# A nanobody interface on aspartate 1-decarboxylase

The nanobody covers a patch of aspartate 1-decarboxylase built mostly from strands and loops. Small nonpolar side chains and a proline lie alongside a tyrosine, several polar groups and charges of both signs. All structures and outcomes described here are a model's predictions, plausible but untested by experiment.

Target sequence: MLLTMLKAKLHRATVTQADLDYEGSIAIDRDLLDASGILPNEQVDVLNITNGARFTTYAIEAPRGSKVIGVNGAAARLVQKNDLVIVVTYCQMPAEEARNYAPTVVLLDEGNLIKKAA

Starting nanobody: QVQLVESGGGLVQAGGSLRLSCAASGFSTSEHITAWFRRAPGKEREFVAAISAGPGQLFYTDSVKGRFTISRDHAKNTVSLQMNSLRPEDTAVYYCATHLDGERDDYWGQGTRVTVSA

Co-folded model of the target and the binder:
Amino acid sequence: MLLTMLKAKLHRATVTQADLDYEGSIAIDRDLLDASGILPNEQVDVLNITNGARFTTYAIEAPRGSKVIGVNGAAARLVQKNDLVIVVTYCQMPAEEARNYAPTVVLLDEGNLIKKAA
Amino acid sequence: QVQLVESGGGLVQAGGSLRLSCAASGFSTSEHITAWFRRAPGKEREFVAAISAGPGQLFYTDSVKGRFTISRDHAKNTVSLQMNSLRPEDTAVYYCATHLDGERDDYWGQGTRVTVSA
Repeated sequence: MLLTMLKAKLHRATVTQADLDYEGSIAIDRDLLDASGILPNEQVDVLNITNGARFTTYAIEAPRGSKVIGVNGAAARLVQKNDLVIVVTYCQMPAEEARNYAPTVVLLDEGNLIKKAA
Repeated sequence: QVQLVESGGGLVQAGGSLRLSCAASGFSTSEHITAWFRRAPGKEREFVAAISAGPGQLFYTDSVKGRFTISRDHAKNTVSLQMNSLRPEDTAVYYCATHLDGERDDYWGQGTRVTVSA
């Protein structure tokens, strides 16, 4: 039996821009992509903490160090600048492997800074 | 061999304009993100603006939105930064940078100095 498991999460990311006129995607600072292991063109779900909206899109690279979280296309109607969101991606694995599996979770502070481990 | 060469820096009064140019060789600015960063005296390098591969999504840090415009000339393989309504806080060395897929490190130019006098 294959289970769909949480692979990676960017928790409490702040939306920095929304662009109706660009192709559907979510642009993510390359530092955040690297920290989470989310790849360009990987499917992601976005959960808007601020307003409760949820949508599926794919990740694209934003410049390293830019702190950008940019929602593009029709999904831009589902966010506003400064909304807090959760970005998640999933993977499939056998149930036996899943029992000891741990996802990559990146917690964000204000300004989309990565929270340091305590 | 990847190279980025910045030009167009100089001394300008507050309220004035400058146009920076980043001449790229060894890669295509249409196929890779190209970004401008700046370093003010005594500060860390910070993101300014970028243009992505393909359709060319534009990114700007908040402090320059509406004043700076990034553009790409595909034929010349050049990315430009038009800087209008300059302020003393824009004084910095401006760097052009790119990231090539599959590589760990970014590529950087040597920088061009911009000084905005009161």

Residues are numbered sequentially along each chain, not by an antibody scheme. At the start, binder Ile33, Ala35, Phe47, Ala50 and Phe59 gather around target Pro63, while binder Gln57 meets target Tyr22 and Asn72. Salt bridges join binder Asp62 to target Lys81 and binder Asp106 to target Arg64. Every substitution is in the binder, and each variant is compared with the template, the best design so far.

## CDR3 near target Glu61

Asp101Arg replaces an aspartate that sits close to the like-charged target Glu61. The result is a predicted gain, and this variant becomes the template. Arg101 finds no lasting partner, so relief of repulsion is a likelier cause than a new attraction. Nearby, the backbone of binder Arg104 gains a hydrogen bond to target Arg30, and binder Asp106 shifts its salt bridge from target Arg64 to Arg30.

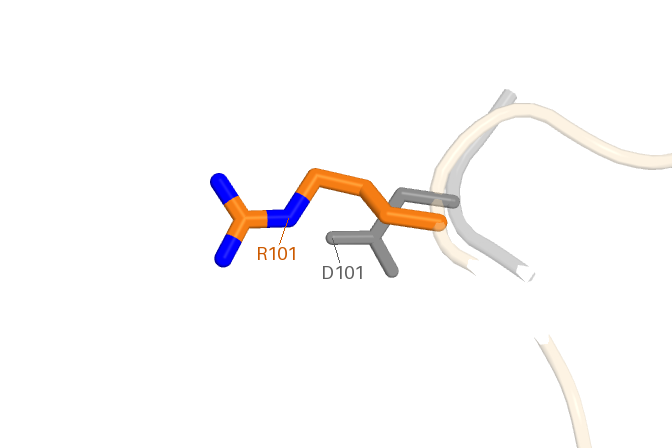
Asp101Arg, with the old side chain gray and the new one orange; target residues, blue in these close-ups, are too distant to appear here. The close-ups each come from a single predicted structure, whose polar contacts are dashed; only those that persist from model to model count as bonds in the text.

## CDR1

Ser28Thr adds a methyl group to a residue with no stable contact on the target. The prediction is essentially unchanged, and the template keeps serine. Threonine does not engage the target either.

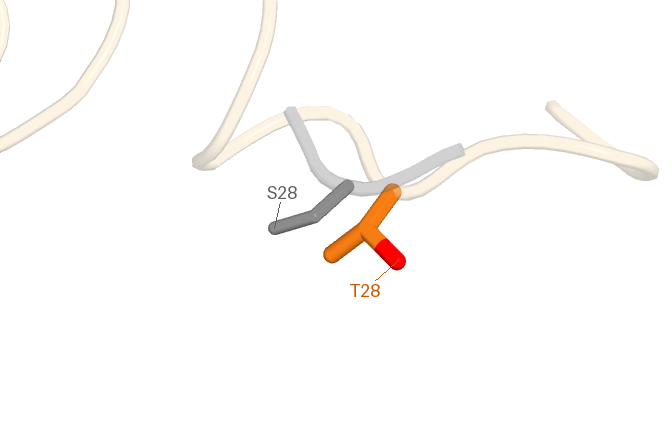
Ser28Thr, with no target residue near enough to draw.

Next door, Thr29Val exchanges a hydroxyl for a methyl at another position that lacks a regular partner. Neither gain nor loss is predicted, so the template stands. Valine also stays clear of the target, which probably explains why polarity matters little here.

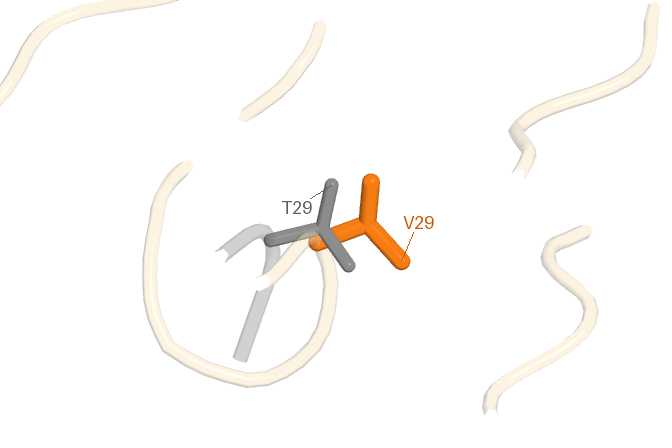
Thr29Val, with no target residue in range.

## The CDR2 and CDR3 contacts

Leu58Tyr alters a CDR2 residue whose backbone hydrogen-bonds to target Gln17. The variant comes out level with the template and is not kept. The bond persists, as is reasonable for a contact made by the main chain.

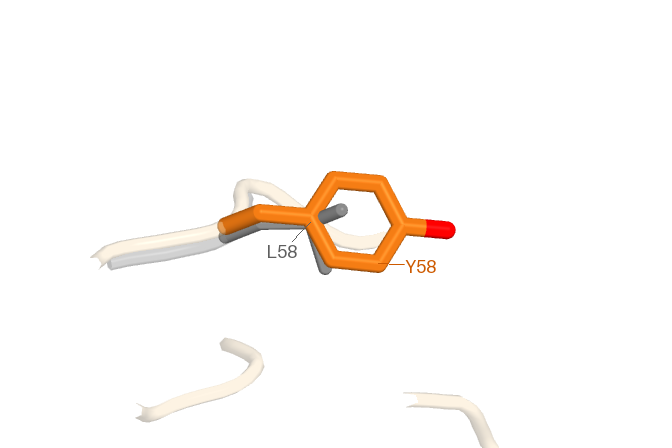
Leu58Tyr, with no target residue close enough to show.

Gln57His puts a ring in place of the glutamine that lies against target Tyr22 and hydrogen-bonds to target Asn72. A large predicted loss follows, and glutamine stays. The nanobody can no longer be placed reliably, so its contacts are unknown. A flat, rigid imidazole may fit poorly where a nonaromatic chain can settle.

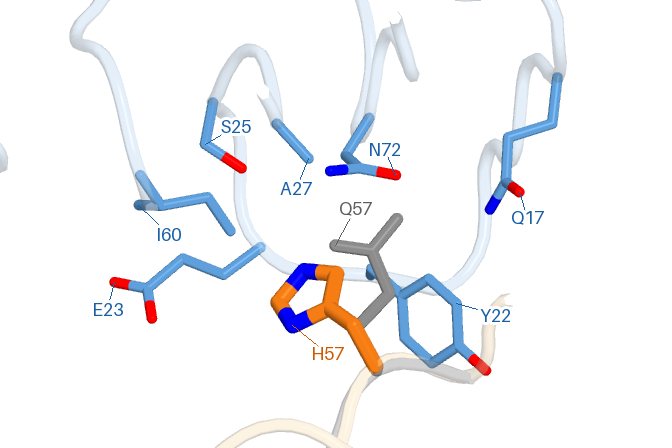
Gln57His among target Gln17, Tyr22, Glu23, Ser25, Ala27, Ile60 and Asn72.

In CDR3, His99Lys replaces a histidine that both rests against and hydrogen-bonds to target Arg30 and Glu61. The predicted loss is large, and the variant is dropped. No dependable binding arrangement emerges. Histidine can donate and accept hydrogen bonds while neutral, which plausibly suits this oppositely charged pair better than a positive lysine does.

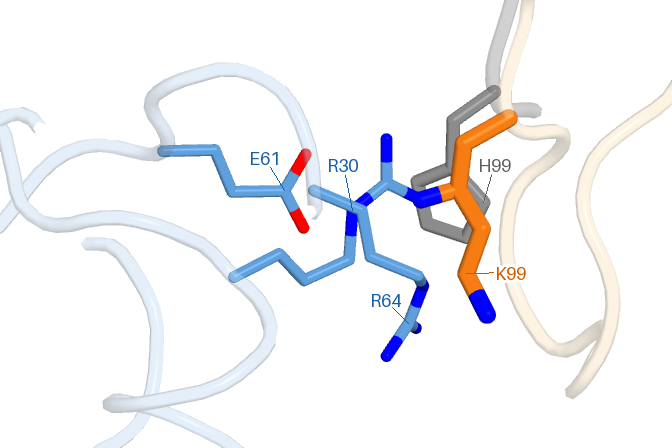
His99Lys beside target Arg30, Glu61 and Arg64.

Pro55Tyr enlarges a CDR2 residue that only grazes target Tyr22. It makes no appreciable difference to the prediction, and proline remains. The new ring lies against target Tyr22 and Glu23, while the backbone bond of binder Arg104 moves from target Arg30 to Arg64. Extra contact here apparently brings little net benefit.

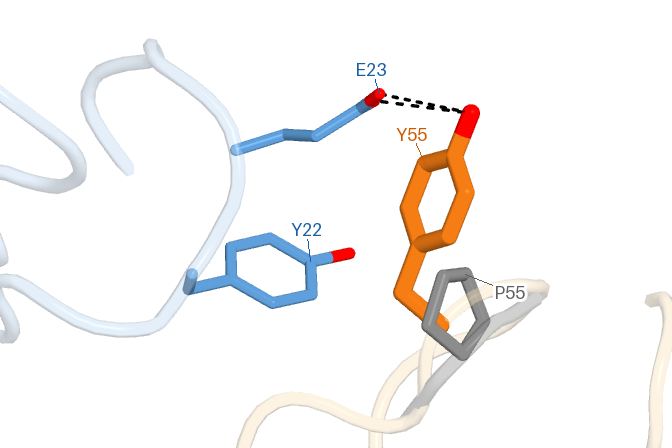
Pro55Tyr with target Tyr22 and Glu23.

Leu58Thr places a short polar side chain on the residue whose backbone bonds to target Gln17. This brings a large predicted loss and is not adopted. The model settles on no trustworthy complex. Since leucine and tyrosine both serve, threonine's smaller size or its branching next to the backbone may unsettle CDR2, though the contacts do not establish this.

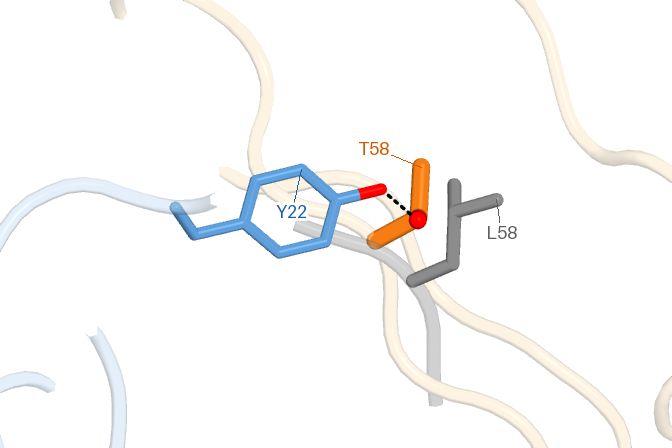
Leu58Thr near target Tyr22.

Leu58Thr+His99Arg changes both the residue bonded to target Gln17 and the histidine against target Arg30 and Glu61. The pair is set aside with a large predicted loss. Its position on the target is uncertain. Leu58Thr alone already has such an effect, so little can be concluded about the arginine.

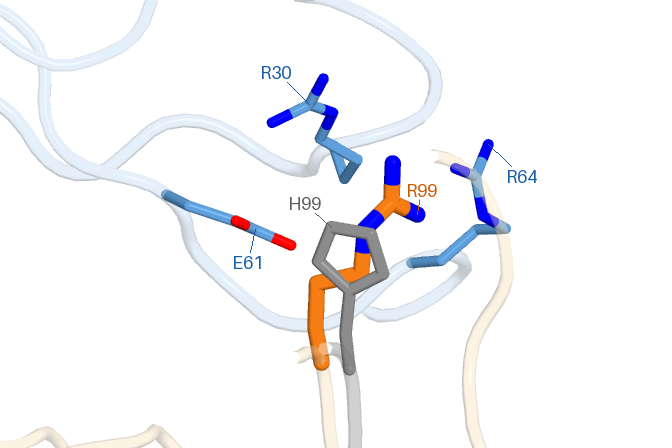
His99Arg from the paired variant, with target Arg30, Glu61 and Arg64.

## Around target Pro63 and Tyr22

Ile33Leu moves the branch point of a CDR1 side chain that touches target Ala62 and Pro63. The prediction holds steady, and isoleucine is retained. Leucine reaches the same two residues, suggesting that either aliphatic shape can cover this spot.

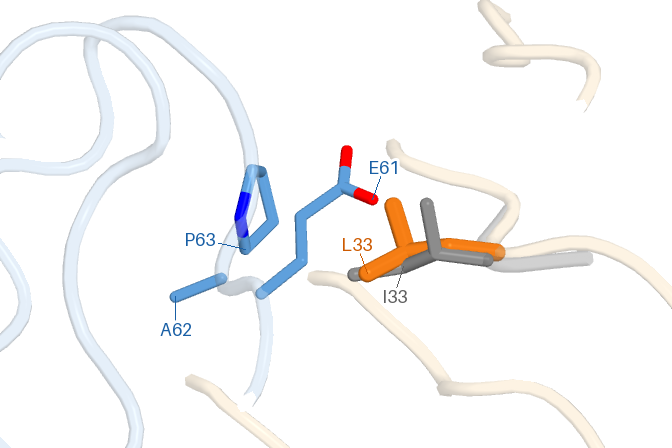
Ile33Leu against target Glu61, Ala62 and Pro63.

Thr29Val+Gln57Ile combines a substitution away from the interface with replacement of the glutamine that contacts target Tyr22 and hydrogen-bonds to target Asn72. Together they give a large predicted gain and form the new template. Binder Ile57 gives up the hydrogen bond but fits against both target residues, and binder Ile33 adds contact with target Glu61. Thr29Val alone is neutral on the same template, so Gln57Ile probably supplies the gain. A compact hydrocarbon may cover the tyrosine ring well while avoiding the cost of stripping water from an amide.

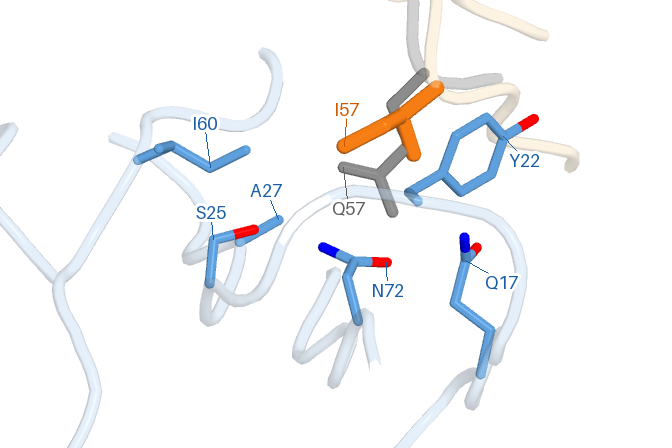
Gln57Ile among target Gln17, Tyr22, Ser25, Ala27, Ile60 and Asn72.

## Around target Arg30 and Arg64

Pro55Met+Asp106Trp replaces a proline that now has no consistent contact and the CDR3 aspartate paired with target Arg30. The outcome is a large predicted loss, leaving the template as it is. Binder Met55 touches target Glu23, and binder Trp106 lies on target Pro63 and Arg64, hydrogen-bonding to the latter's backbone. However, the salt bridge is gone, binder Ala35 and Phe37 leave target Pro63, and binder Ile33 leaves target Glu61. Binder Arg104 gains a backbone bond to target Arg64 but brings a like charge near it. Poorer charge pairing and displaced packing may outweigh the additions, although neither substitution can be blamed alone.

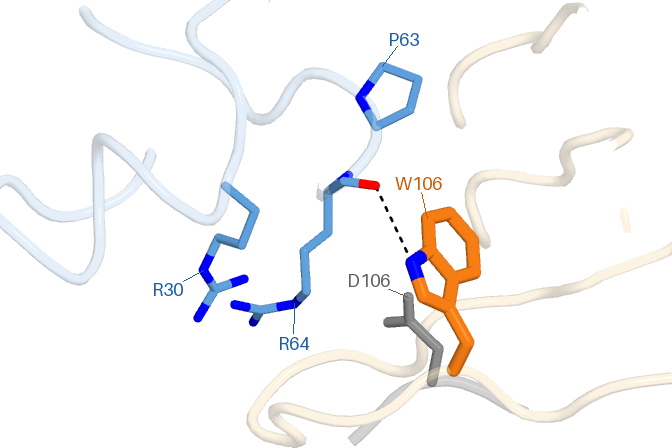
Asp106Trp with target Arg30, Pro63 and Arg64.

His99Arg, now by itself, replaces the histidine that touches target Arg30 and Glu61 and hydrogen-bonds to the glutamate. A loss is predicted, so histidine stays. The arginine forms a salt bridge with target Glu61 but sits near the positive target Arg30 and Arg64. Binder Arg104 and Asp106 also switch from target Arg30 to Arg64. As with lysine, the likely difficulty is a positive charge next to target arginines, which one salt bridge does not appear to offset.

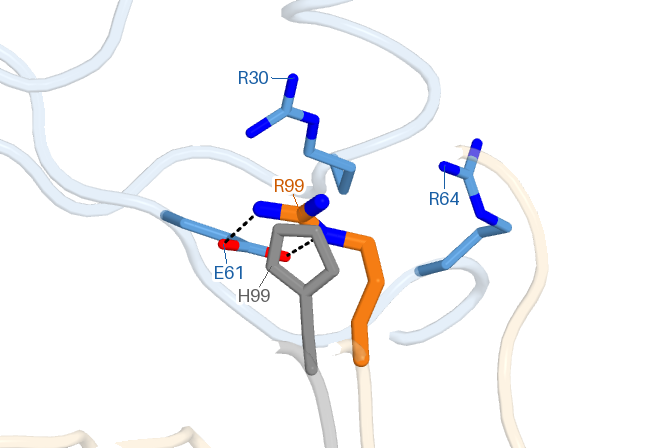
His99Arg beside target Arg30, Glu61 and Arg64.

## The nonpolar patch and its charged border

Phe59Leu trims a CDR2 ring that contacts target Gln17, Ala27 and Val68. With a predicted gain, the variant takes over as the template. Leucine meets target Ala27, Ala62 and Val68, and other contacts appear: binder Phe47 with target Val68, binder Pro55 with target Glu23, and binder Leu58 with target Tyr22. Binder Lys65 is also no longer close to the like-charged target Lys81. The smaller side chain seems to let its neighbours seat more closely.

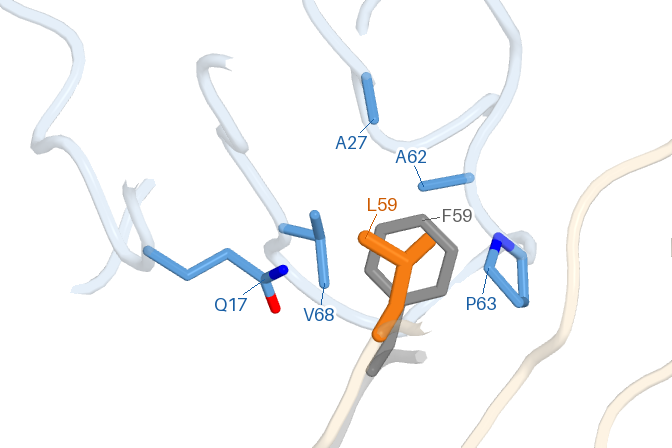
Phe59Leu with target Gln17, Ala27, Ala62, Pro63 and Val68.

Asp106Glu lengthens the acid that pairs with target Arg30. The predicted standing is much the same, and the template keeps aspartate. Glutamate forms salt bridges with both target Arg30 and Arg64 and rests against the latter. The contacts do not explain why this yields no advantage.

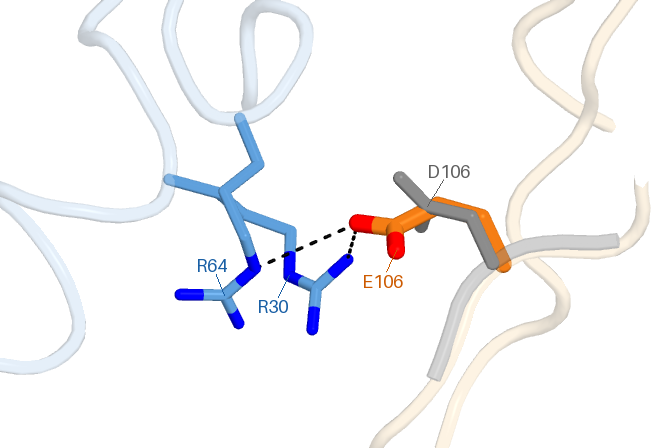
Asp106Glu with target Arg30 and Arg64.

Leu59Tyr puts an aromatic ring where leucine touches target Ala27, Ala62 and Val68. The model predicts a large loss, and leucine is kept. Tyrosine contacts target Gln17, Ala27 and Val68, as phenylalanine does. Binder Tyr60 loses its backbone bond to target Gln17, binder Leu58 parts from target Tyr22, and binder Ile33 from target Glu61. The order of leucine, then phenylalanine, then tyrosine suggests limited room, with the hydroxyl adding unwelcome length and polarity.

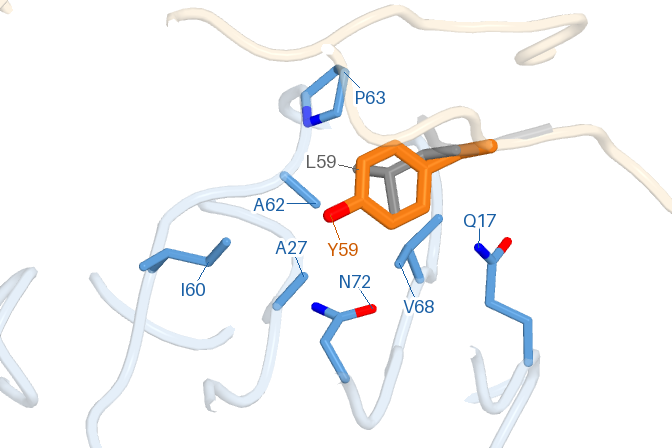
Leu59Tyr among target Gln17, Ala27, Ile60, Ala62, Pro63, Val68 and Asn72.

Ala35Leu adds three carbons to a CDR1 residue that touches target Pro63. It produces a large predicted loss and is not carried forward. No reliable placement of the nanobody results. Several binder side chains already surround that proline, so leucine probably fills space the target needs.

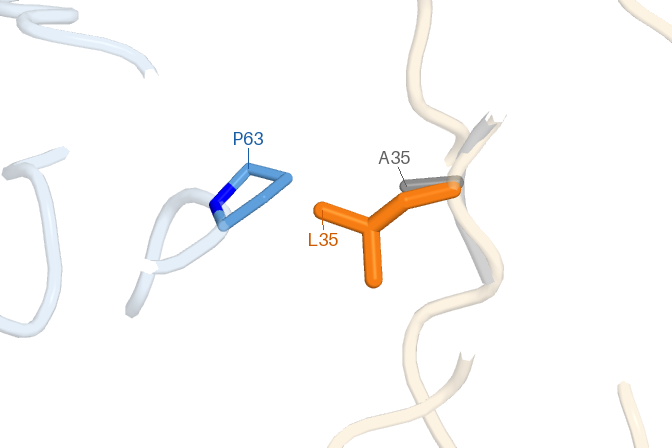
Ala35Leu laid onto the template's pose, with target Pro63.

## The whole interface

The best design of the series is Thr29Val+Gln57Ile+Phe59Leu+Asp101Arg. It shows a large predicted gain over the start, and its interface is modelled with confidence.

Final nanobody: QVQLVESGGGLVQAGGSLRLSCAASGFSVSEHITAWFRRAPGKEREFVAAISAGPGILLYTDSVKGRFTISRDHAKNTVSLQMNSLRPEDTAVYYCATHLRGERDDYWGQGTRVTVSA

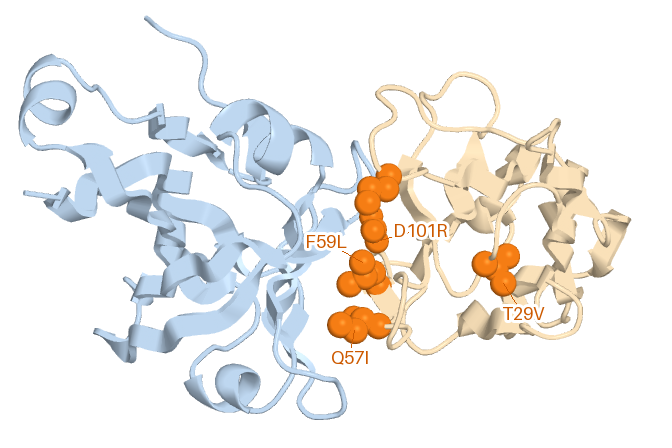
The final complex, with the target pale blue, the binder pale orange and side chains that differ from the start as orange spheres.

The predictions favor medium-sized aliphatic side chains in CDR2: isoleucine at binder position 57 against target Tyr22 and Asn72, and leucine at 59 against target Ala27, Ala62 and Val68. Rings do less well at both. The backbones of binder Leu58 and Tyr60 bond to target Gln17, and position 58 tolerates tyrosine but not threonine.

Target Pro63 is held by binder Ile33, Ala35, Phe37, Phe47 and Ala50. Leucine can stand in at 33, but 35 appears to need a small residue.

Among the charged contacts, the predictions favor histidine at binder position 99 against target Arg30 and Glu61, and arginine over aspartate at 101. Either acid at binder position 106 pairs with target Arg30, and binder Asp62 keeps its salt bridge to target Lys81, though no variant tests it. Conservative substitutions at binder positions 28 and 29, or tyrosine at 55, make little difference. The modelled liabilities to avoid are a positive charge at 99, an acid at 101, and bulk at 35 or 59 that keeps the surrounding residues from settling onto the target.